Our starting design is an antibody Fv, modelled against a largely helical patch of a helix-turn-helix domain protein from Pelotomaculum sp. PtaB.Bin104.

The target: MGKKLTVSMARKEFFNNLVSEWSLYEAIKRKRLPAVHIGRRVLLDEDSLRIWWERQQEDSVKQTESIGYGKIRRIQ

The starting Fv: VH: QVQLQQSGADLVRPGASVKLSCTASGFTVTNYDIHWVKQRPEQGLEWIGRIYLKKGETKYAPKFQDKATLTADTSSNTAYLQLSSLTSEDTAVYYCGRGLAIYSWGQGTTLTVSS VL: DIVMTQSQKLMSTSVGDRVSITCKASQIIDPFLAWYQQKPGQSPKPLIYLASIRNTGVPDRFTGSGSGTDFTLTINNVQSDDLADYFCLQFYSSSYTFGAGTKLELK

The two are predicted to dock like this:
């Protein structure tokens, strides 16, 4: 268990704004990222965020391998 | 493909020290927690500790605080478990594991401490 | 230290049955609980993390549930291949602890 973050704090402090709040809310909705709901507040644990990110990286590697590297649409 | 390759079986004498290795492929050892887990014959799993080089963190279970030393070498992408003052109680299979929730495991190293 | 109790040391079942393996923590830990399967002579295989999320490649018949201190691994439609030891792990604290394990055998 780590420190607790709001979705806004998680985006800013954990992801340096590289992951959208929409992506985080979708992960919560899909039950891939556990969250605690206290009234209207949604709190995320730093360790849960780290696990979610580490699993996303594995999926990204698989997707890159299947697509082929270096495809560029523009030709000048 | 993610893999953890552990060193081969080892036979050592009581009172000695041993250093077991766990080499990562498909990922950089600094970016994940590397755990060590002990399993004595027909026994359960015991968590020894973890190392997380990204934050310079090492944590040990209380039982292993004076027995185990966890290190890692970024240049060889290898984590190490050193066990000191070996006794017959240290005879076990030792696993390394990767990730905060231990997502993947090495094949195990059998250590036998025998006079 | 957080104590993880698997009260059932041995369970006998038949192919096609539903089996529930329980794990109880000495304090509230949800959702920082994982489940592992171990067959004789093999490394542990990850089944479930964060109490309920299946690892990649784990069949849908394996389901993790529970909250607070009480957690359950449910195996629906048990197969002969499910003969194994099952361990829970808490990773709520910086000092991890395993349950003692539950051996599942087929009749």
């Amino acid at each position: 268990m780590g420190k607790k973050l709001t979705v806004s704090m998680a985006r800013k402090e954990f992801f340096n704004n590289l992951v959208s709040e929409w992506s985080l809310y979708e992960a919560i909705k899909r039950k891939r990222l556990p969250a605690v709901h206290i009234g209207r507040r949604v709190l995320l644990d730093e360790d849960s965020l780290r696990i979610w990110w580490e699993r996303q990286q594995e999926d990204s590697v698989k997707q890159t391998e299947s697509i082929g590297y270096g495809k560029i649409r523009r030709i000048q | 493909q993610v893999q953890l390759q552990q060193s081969g079986a080892d036979l050592v004498r009581p009172g000695a020290s041993v250093k077991l290795s766990c080499t990562a492929s498909g990922f950089t050892v600094t970016n994940y927690d590397i755990h060590w887990v002990k399993q004595r014959p027909e026994q359960g799993l015991e968590w020894i500790g973890r190392i997380y080089l990204k934050k310079g963190e090492t944590k040990y279970a209380p039982k292993f605080q004076d027995k185990a030393t966890l290190t890692a070498d970024t240049s060889s992408n290898t984590a190490y478990l050193q066990l000191s003052s070996l006794t017959s109680e240290d005879t076990a299979v030792y696993y390394c594991g990767r990730g905060l929730a231990i997502y993947s495991w090495g094949q195990g190293t059998t250590l036998t401490v025998s006079s | 230290d957080i104590v993880m109790t698997q009260s059932q040391k041995l369970m006998s079942t038949s192919v096609g049955d539903r089996v529930s393996i329980t794990c109880k923590a000495s304090q509230i830990i949800d959702p920082f609980l994982a489940w592992y399967q171990q067959k004789p002579g093999q490394s542990p295989k990850p089944l479930i993390y964060l109490a309920s999320i299946r690892n990649t490649g784990v069949p849908d018949r394996f389901t993790g549930s529970g909250s607070g201190t009480d957690f359950t691994l449910t195996i629906n439609n048990v197969q002969s291949d499910d003969l194994a030891d099952y361990f829970c792990l808490q990773f709520y604290s910086s000092s991890y602890t395993f349950g003692a394990g539950t051996k599942l055998e087929l009749k």

Every effect on binding is estimated from computed structures, and none has been tested experimentally. Numbering runs sequentially along each chain; binder residues carry VH or VL, and all others are the target's.

In CDR-H3, VH Leu100 rests on the target's Asp47, Arg50 and Ile51, and VH Tyr103 on Ile51, Glu54 and Arg55. Salt bridges join VH Asp33 to Arg50 and VH Arg98 to Glu58. Alongside, VL Phe32 covers Met1 and Asp45. Each mutant is built on the best design so far, which we call the template.

## Mutant 1: VH 100 and VL 32

With VH p.Leu100Gln and VL p.Phe32Glu, the binder's predicted hold on the target is far weaker. No reliable pose emerges, so we reason from the old contacts. Two hydrophobic side chains turn polar, and the glutamate may face repulsion from the target's Asp45.

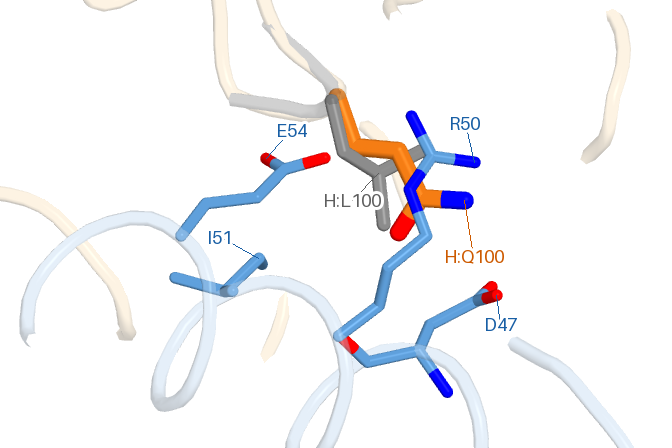
VH p.Leu100Gln overlaid on the template's pose near target Asp47, Arg50, Ile51 and Glu54, with the old side chain gray, the new one orange and target residues blue. Here and below, any dashes link polar atoms that lie close in one sampled model; only those that persist from model to model count as bonds in the text.

## Mutant 2: VH 32 and VL 55

Introducing VH p.Tyr32Leu and VL p.Asn55His is expected to lower binding sharply. In the template, VH Tyr32 leans on the target's Glu54 and VL Asn55 only grazes Arg55. The mutant cannot be placed with confidence, and those modest contacts do not explain why.

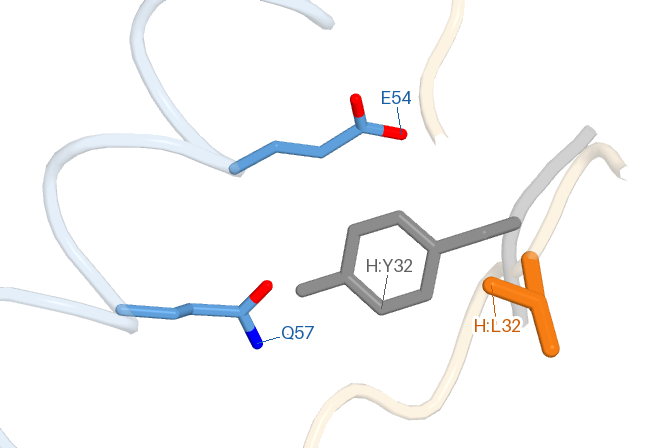
VH p.Tyr32Leu overlaid on the template's pose, with target Glu54 and Gln57.

## Mutant 3: VH 31, VL 49 and VL 92

Relative to the template, VH p.Asn31Asp with VL p.Tyr49Asn and VL p.Tyr92Trp is predicted to bind far worse, and its pose is uncertain. The aspartate brings negative charge near the target's Glu54, the asparagine replaces a framework ring covering Ile51 and Arg55, and the tryptophan adds bulk at Met1. Any of these might be responsible.

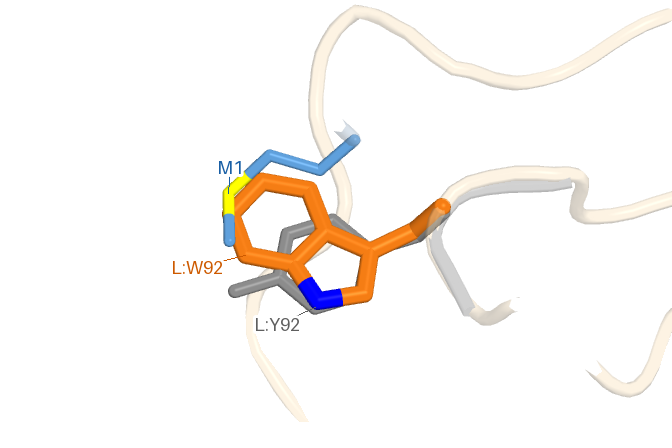
VL p.Tyr92Trp superimposed on the template's pose beside target Met1.

## Mutant 4: VH 32 and VL 56

The computed outcome of VH p.Tyr32Leu and VL p.Thr56Arg is a large loss of binding, again without a dependable pose. VL Thr56 only brushes the target's Arg55 and Lys62. An arginine might be repelled there, but we have no new contacts to check that against.

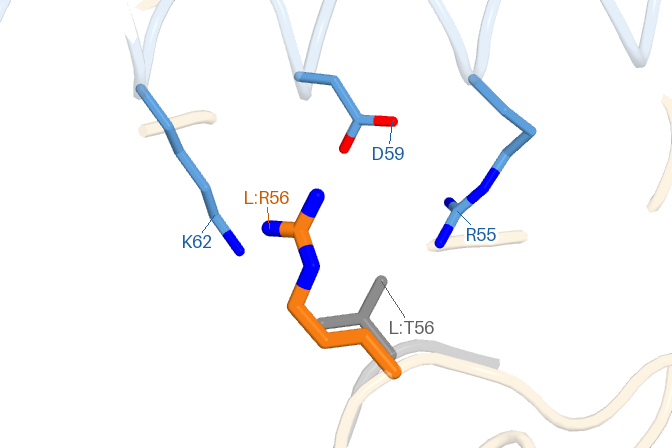
VL p.Thr56Arg superimposed on the template's pose, with target Arg55, Asp59 and Lys62.

## Mutant 5: VH 58, VL 52 and VL 91

In the mutant combining VH p.Thr58Ile, VL p.Ser52Arg and VL p.Phe91Leu, the modelled hold is stronger. Neither VH 58 nor VL 52 touches the target consistently, before or after. In CDR-L3, VL Phe91 sits on Ile51, while its smaller replacement just grazes Ile51 and Met1.

Meanwhile VH Ala101 settles onto Ile51, and VH Leu100 gains a backbone hydrogen bond to Glu54. Perhaps removing the ring lets CDR-H3 seat better, though no mutation is tested alone. All three go into the new template.

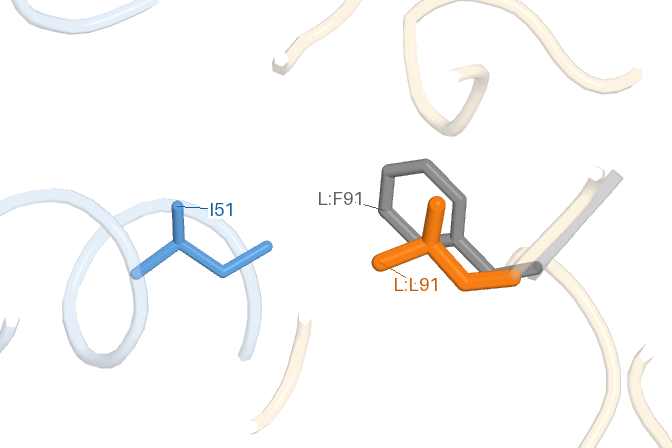
VL p.Phe91Leu next to target Ile51.

## Mutant 6: VL 32, 55 and 94

Introducing VL p.Phe32Asn, VL p.Asn55His and VL p.Ser94Gly is predicted to weaken binding greatly. Where VL Phe32 now covers the target's Met1, Asp45 and Asp47, asparagine makes only glancing contacts. VL His55 gives up the hydrogen bond that the template's asparagine makes to Arg55, and VL 94 has no lasting contact either way. The salt bridge from VH Asp33 to Arg50 also goes, suggesting a disturbance across both chains.

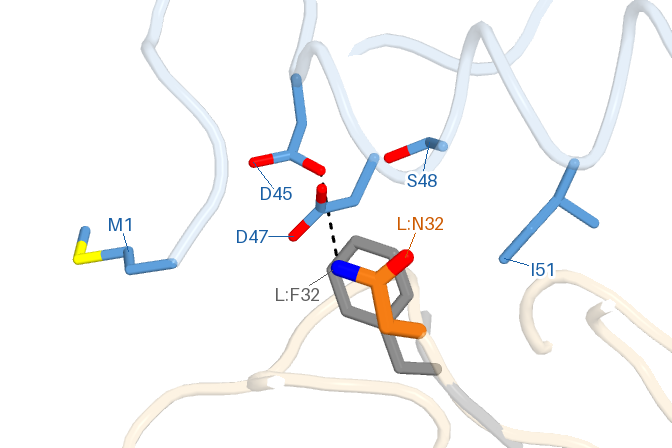
VL p.Phe32Asn among target Met1, Asp45, Asp47, Ser48 and Ile51.

## Mutant 7: VH 100, 101 and 103

Compared with the template, VH p.Leu100Gln, VH p.Ala101Tyr and VH p.Tyr103Ser together are expected to bind far worse. All three original residues touch the target's Ile51. With no trustworthy pose, we can only suspect that adding polarity, enlarging an alanine and removing a ring spoils that shared fit.

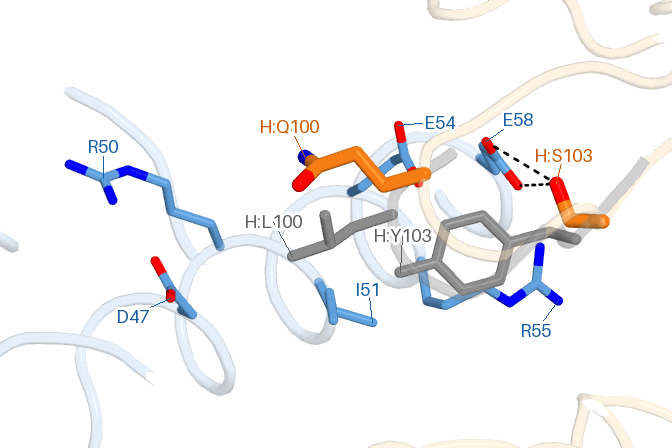
VH p.Leu100Gln and VH p.Tyr103Ser, with target Asp47, Arg50, Ile51, Glu54, Arg55 and Glu58.

## Mutant 8: VH 100

The predicted outcome of VH p.Leu100Ala is a loss of binding. Alanine keeps the backbone hydrogen bond to the target's Glu54 but no longer packs against Asp47, Arg50 and Ile51. VH Tyr52 also leaves Arg50, and VH Tyr103 loses its hydrogen bond to Glu54. Since this mutation stands alone, we can infer that the leucine both fills space and steadies its neighbors.

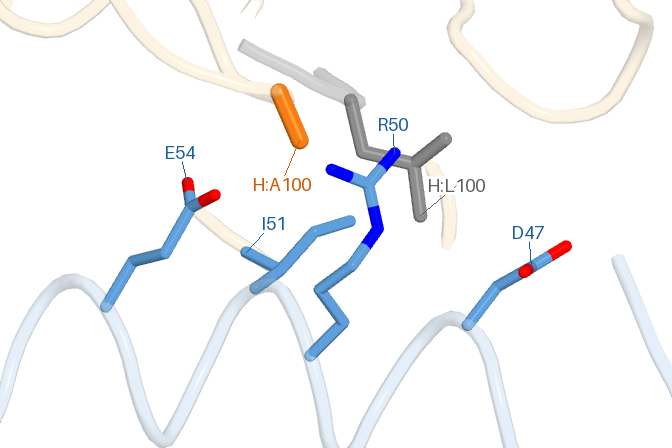
VH p.Leu100Ala facing target Asp47, Arg50, Ile51 and Glu54.

## Mutant 9: VH 32 and VL 56

With VH p.Tyr32Leu and VL p.Thr56Arg on the present template, the computed hold is stronger. The leucine lies on the target's Glu54, as the tyrosine does. In CDR-L2, the arginine trades threonine's hydrogen bond to Asp59 for packing against Lys62.

These contacts do not clearly explain the gain. Notice, though, that the same pair fares badly on the starting design, so its effect appears to depend on the mutations from mutant 5. Both are carried forward.

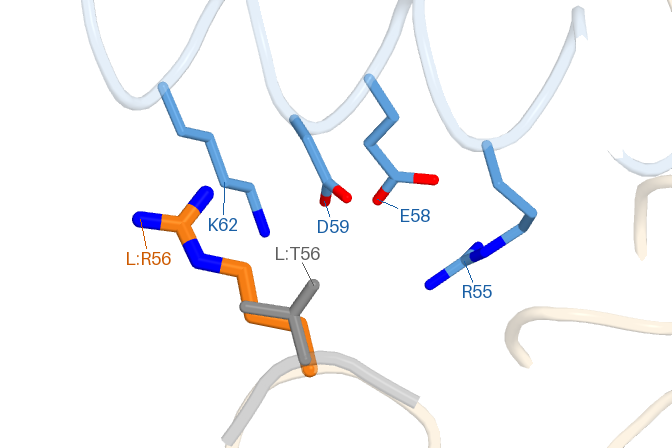
VL p.Thr56Arg near target Arg55, Glu58, Asp59 and Lys62.

## Mutant 10: VH 55 and VL 32

Introducing VH p.Lys55His and VL p.Phe32Met is expected to lower binding. VH 55 has no regular target contact in either form. The methionine keeps the target's Asp47 but leaves Met1 and Asp45 for Ser48 and Ile51. The pose shifts, VH Leu32 comes off Glu54, and VH Asp33 loses its salt bridge to Arg50. A flexible chain may be a poor substitute for a flat ring, even when both are hydrophobic.

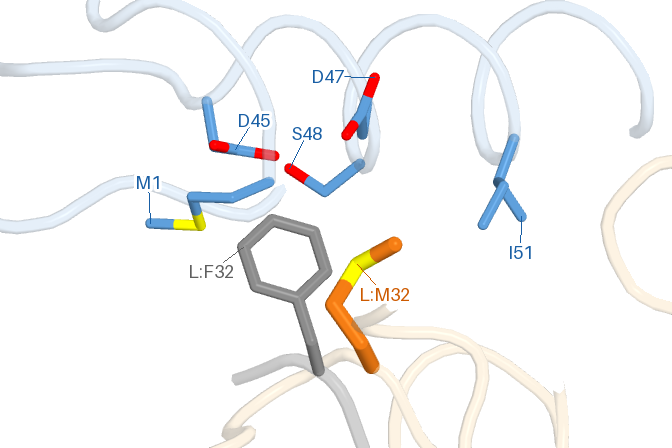
VL p.Phe32Met with target Met1, Asp45, Asp47, Ser48 and Ile51.

## Mutant 11: VH 100 and VL 91

Against the template, VH p.Leu100Ser with VL p.Leu91Ala is predicted to bind much worse, and no convincing pose appears. Both leucines reach the target's Ile51, the VL one only lightly. Shortening them together plausibly leaves that hydrophobic side chain poorly covered.

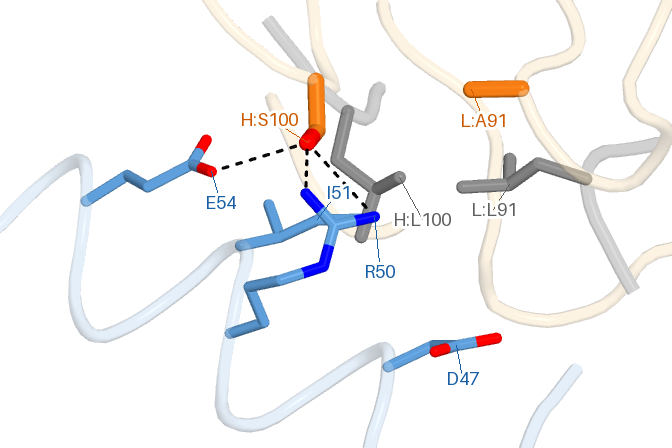
VH p.Leu100Ser and VL p.Leu91Ala, with target Asp47, Arg50, Ile51 and Glu54.

## Mutant 12: VH 32

The modelled outcome of VH p.Leu32Arg is no real change in binding. Arginine retains the packing on the target's Glu54 and adds a hydrogen bond to Gln57 and a salt bridge to Glu58. However, VH Leu100 loses its backbone bond to Glu54, and VH Arg98 sits close to the like-charged Arg55. Gains and costs may cancel, and the template keeps its leucine.

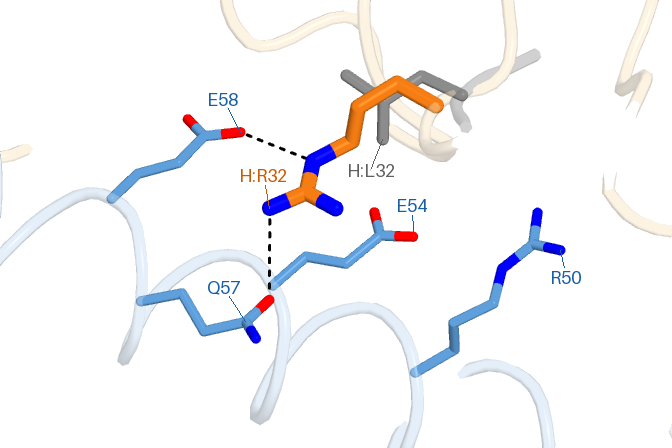
VH p.Leu32Arg alongside target Arg50, Glu54, Gln57 and Glu58.

## Mutant 13: VH 100, VH 103 and VL 32

In the mutant carrying VH p.Leu100Pro, VH p.Tyr103Ile and VL p.Phe32Val, the predicted hold is far weaker, and the pose is unresolved. All three replacements are hydrophobic, so shape may be the issue. Proline constrains the backbone, isoleucine cannot supply tyrosine's hydrogen bond to the target's Glu54, and valine has less reach than phenylalanine.

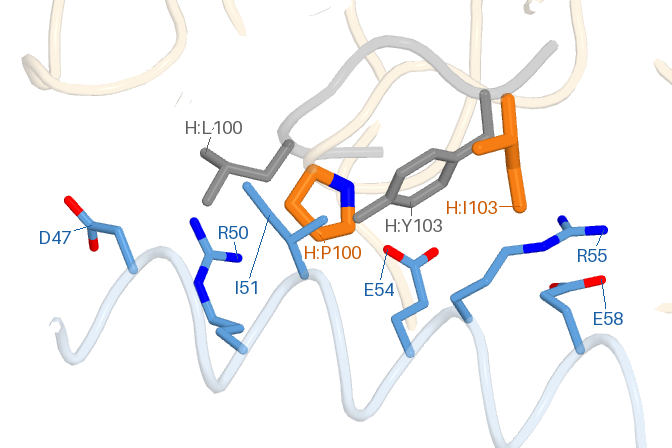
VH p.Leu100Pro and VH p.Tyr103Ile near target Asp47, Arg50, Ile51, Glu54, Arg55 and Glu58.

## Mutant 14: VL 32

Introducing VL p.Phe32Asn alone is predicted to reduce binding severely. The asparagine finds a hydrogen bond to the target's Ser48 but abandons the packing on Met1, Asp45 and Asp47. VL Leu50 picks up Ser48 and Trp52, and VL Leu91 closes on Ile51, yet these apparently cannot replace the ring's broad surface.

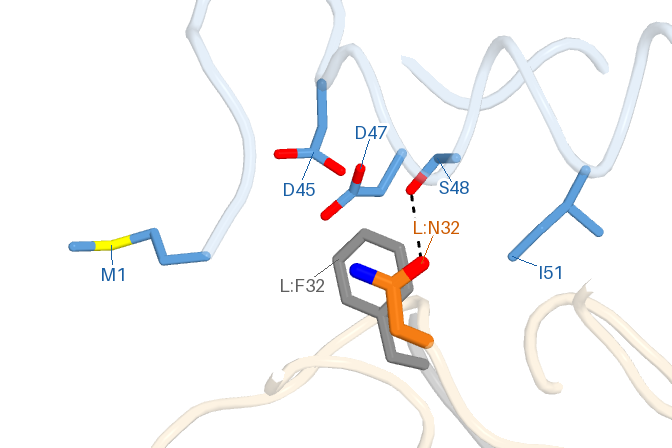
VL p.Phe32Asn shown with target Met1, Asp45, Asp47, Ser48 and Ile51.

## Mutant 15: VL 31, 32 and 56

Relative to the template, VL p.Pro31Asn, VL p.Phe32Asn and VL p.Arg56Thr are expected to bind far worse, with no credible pose. They replace residues resting on the target's Pro34, the patch around Asp45, and Lys62, respectively. The phenylalanine mutation is already costly by itself, so we learn little about the other two.

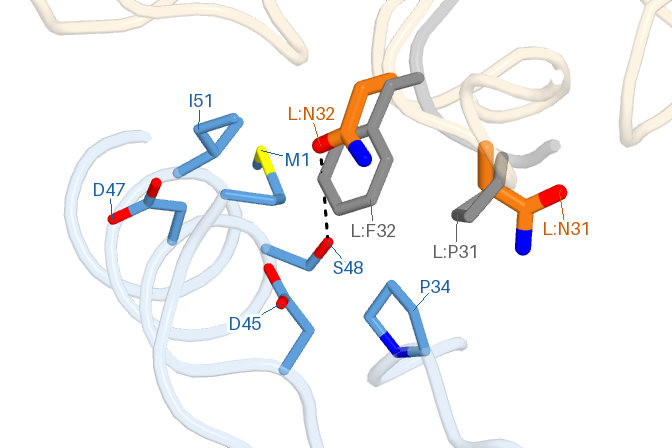
VL p.Phe32Asn and VL p.Pro31Asn, with target Met1, Pro34, Asp45, Asp47, Ser48 and Ile51.

## Mutant 16: VH 99 and VL 32

The computed outcome of VH p.Gly99Asn and VL p.Phe32Ser is a steep loss of binding, and the pose remains unsettled. Serine is probably too small to cover the target's Met1, Asp45 and Asp47. Adding a side chain at VH Gly99, which skims Glu54, could also crowd CDR-H3.

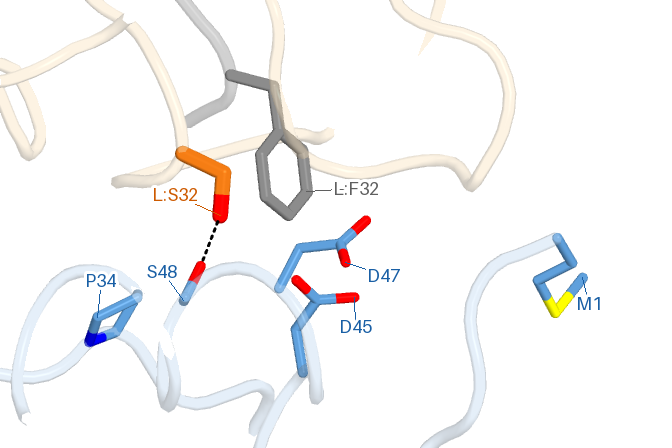
VL p.Phe32Ser near target Met1, Pro34, Asp45, Asp47 and Ser48.

## Mutant 17: VL 55

In the VL p.Asn55His mutant, the predicted hold is stronger. Histidine exchanges asparagine's hydrogen bond to the target's Arg55 for packing against it, and a flat ring may suit arginine's broad side chain. VH Tyr52 gains a hydrogen bond to Arg50, although VH Leu100 loses its backbone bond to Glu54 and VH Arg98 lies near the positive Arg55 and Lys62.

We keep this mutation. Its poor showing in mutants 2 and 6 may reflect different templates and accompanying mutations.

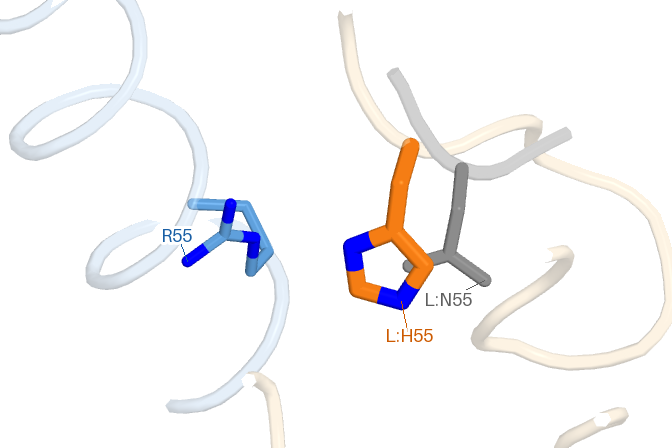
VL p.Asn55His beside target Arg55.

## The resulting design

Mutant 17 is the best design overall, with a confidently modelled interface and far better predicted binding than the start. It carries VH p.Tyr32Leu and p.Thr58Ile, together with VL p.Ser52Arg, p.Asn55His, p.Thr56Arg and p.Phe91Leu.

Its sequence: VH: QVQLQQSGADLVRPGASVKLSCTASGFTVTNLDIHWVKQRPEQGLEWIGRIYLKKGEIKYAPKFQDKATLTADTSSNTAYLQLSSLTSEDTAVYYCGRGLAIYSWGQGTTLTVSS VL: DIVMTQSQKLMSTSVGDRVSITCKASQIIDPFLAWYQQKPGQSPKPLIYLARIRHRGVPDRFTGSGSGTDFTLTINNVQSDDLADYFCLQLYSSSYTFGAGTKLELK

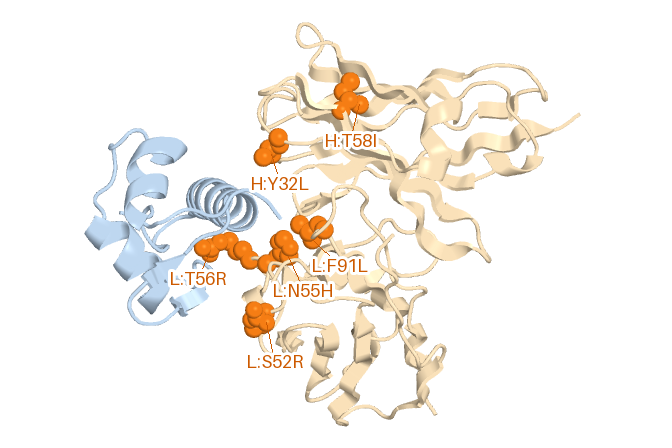
The whole final complex, with the target pale blue, the binder pale orange and side chains that differ from the start as orange spheres.

So what does this target want? The predictions favor hydrophobic cover around its Ile51 and the neighboring Met1, Asp45, Asp47 and Arg50. The clearest requirements, each supported by a single mutation, are leucine's bulk at VH 100 and a broad ring at VL 32. Tyrosines at VH 103 and VL 49 also cover Ile51 and Arg55, though neither is tested alone.

Around that core, the favored design keeps salt bridges from VH Asp33 to Arg50 and VH Arg98 to Glu58. It puts a histidine ring on Arg55 from VL 55, and a long arginine along Asp59, Lys62 and Gln63 from VL 56. VH 32 accepts leucine or arginine about equally, and VL 91 can be leucine in this combination.

The predictions argue against small or polar replacements at VH 100 and VL 32, even beside charged target residues. They also warn against assuming that an added hydrogen bond or salt bridge is a gain, or that a mutation behaves alike on every template.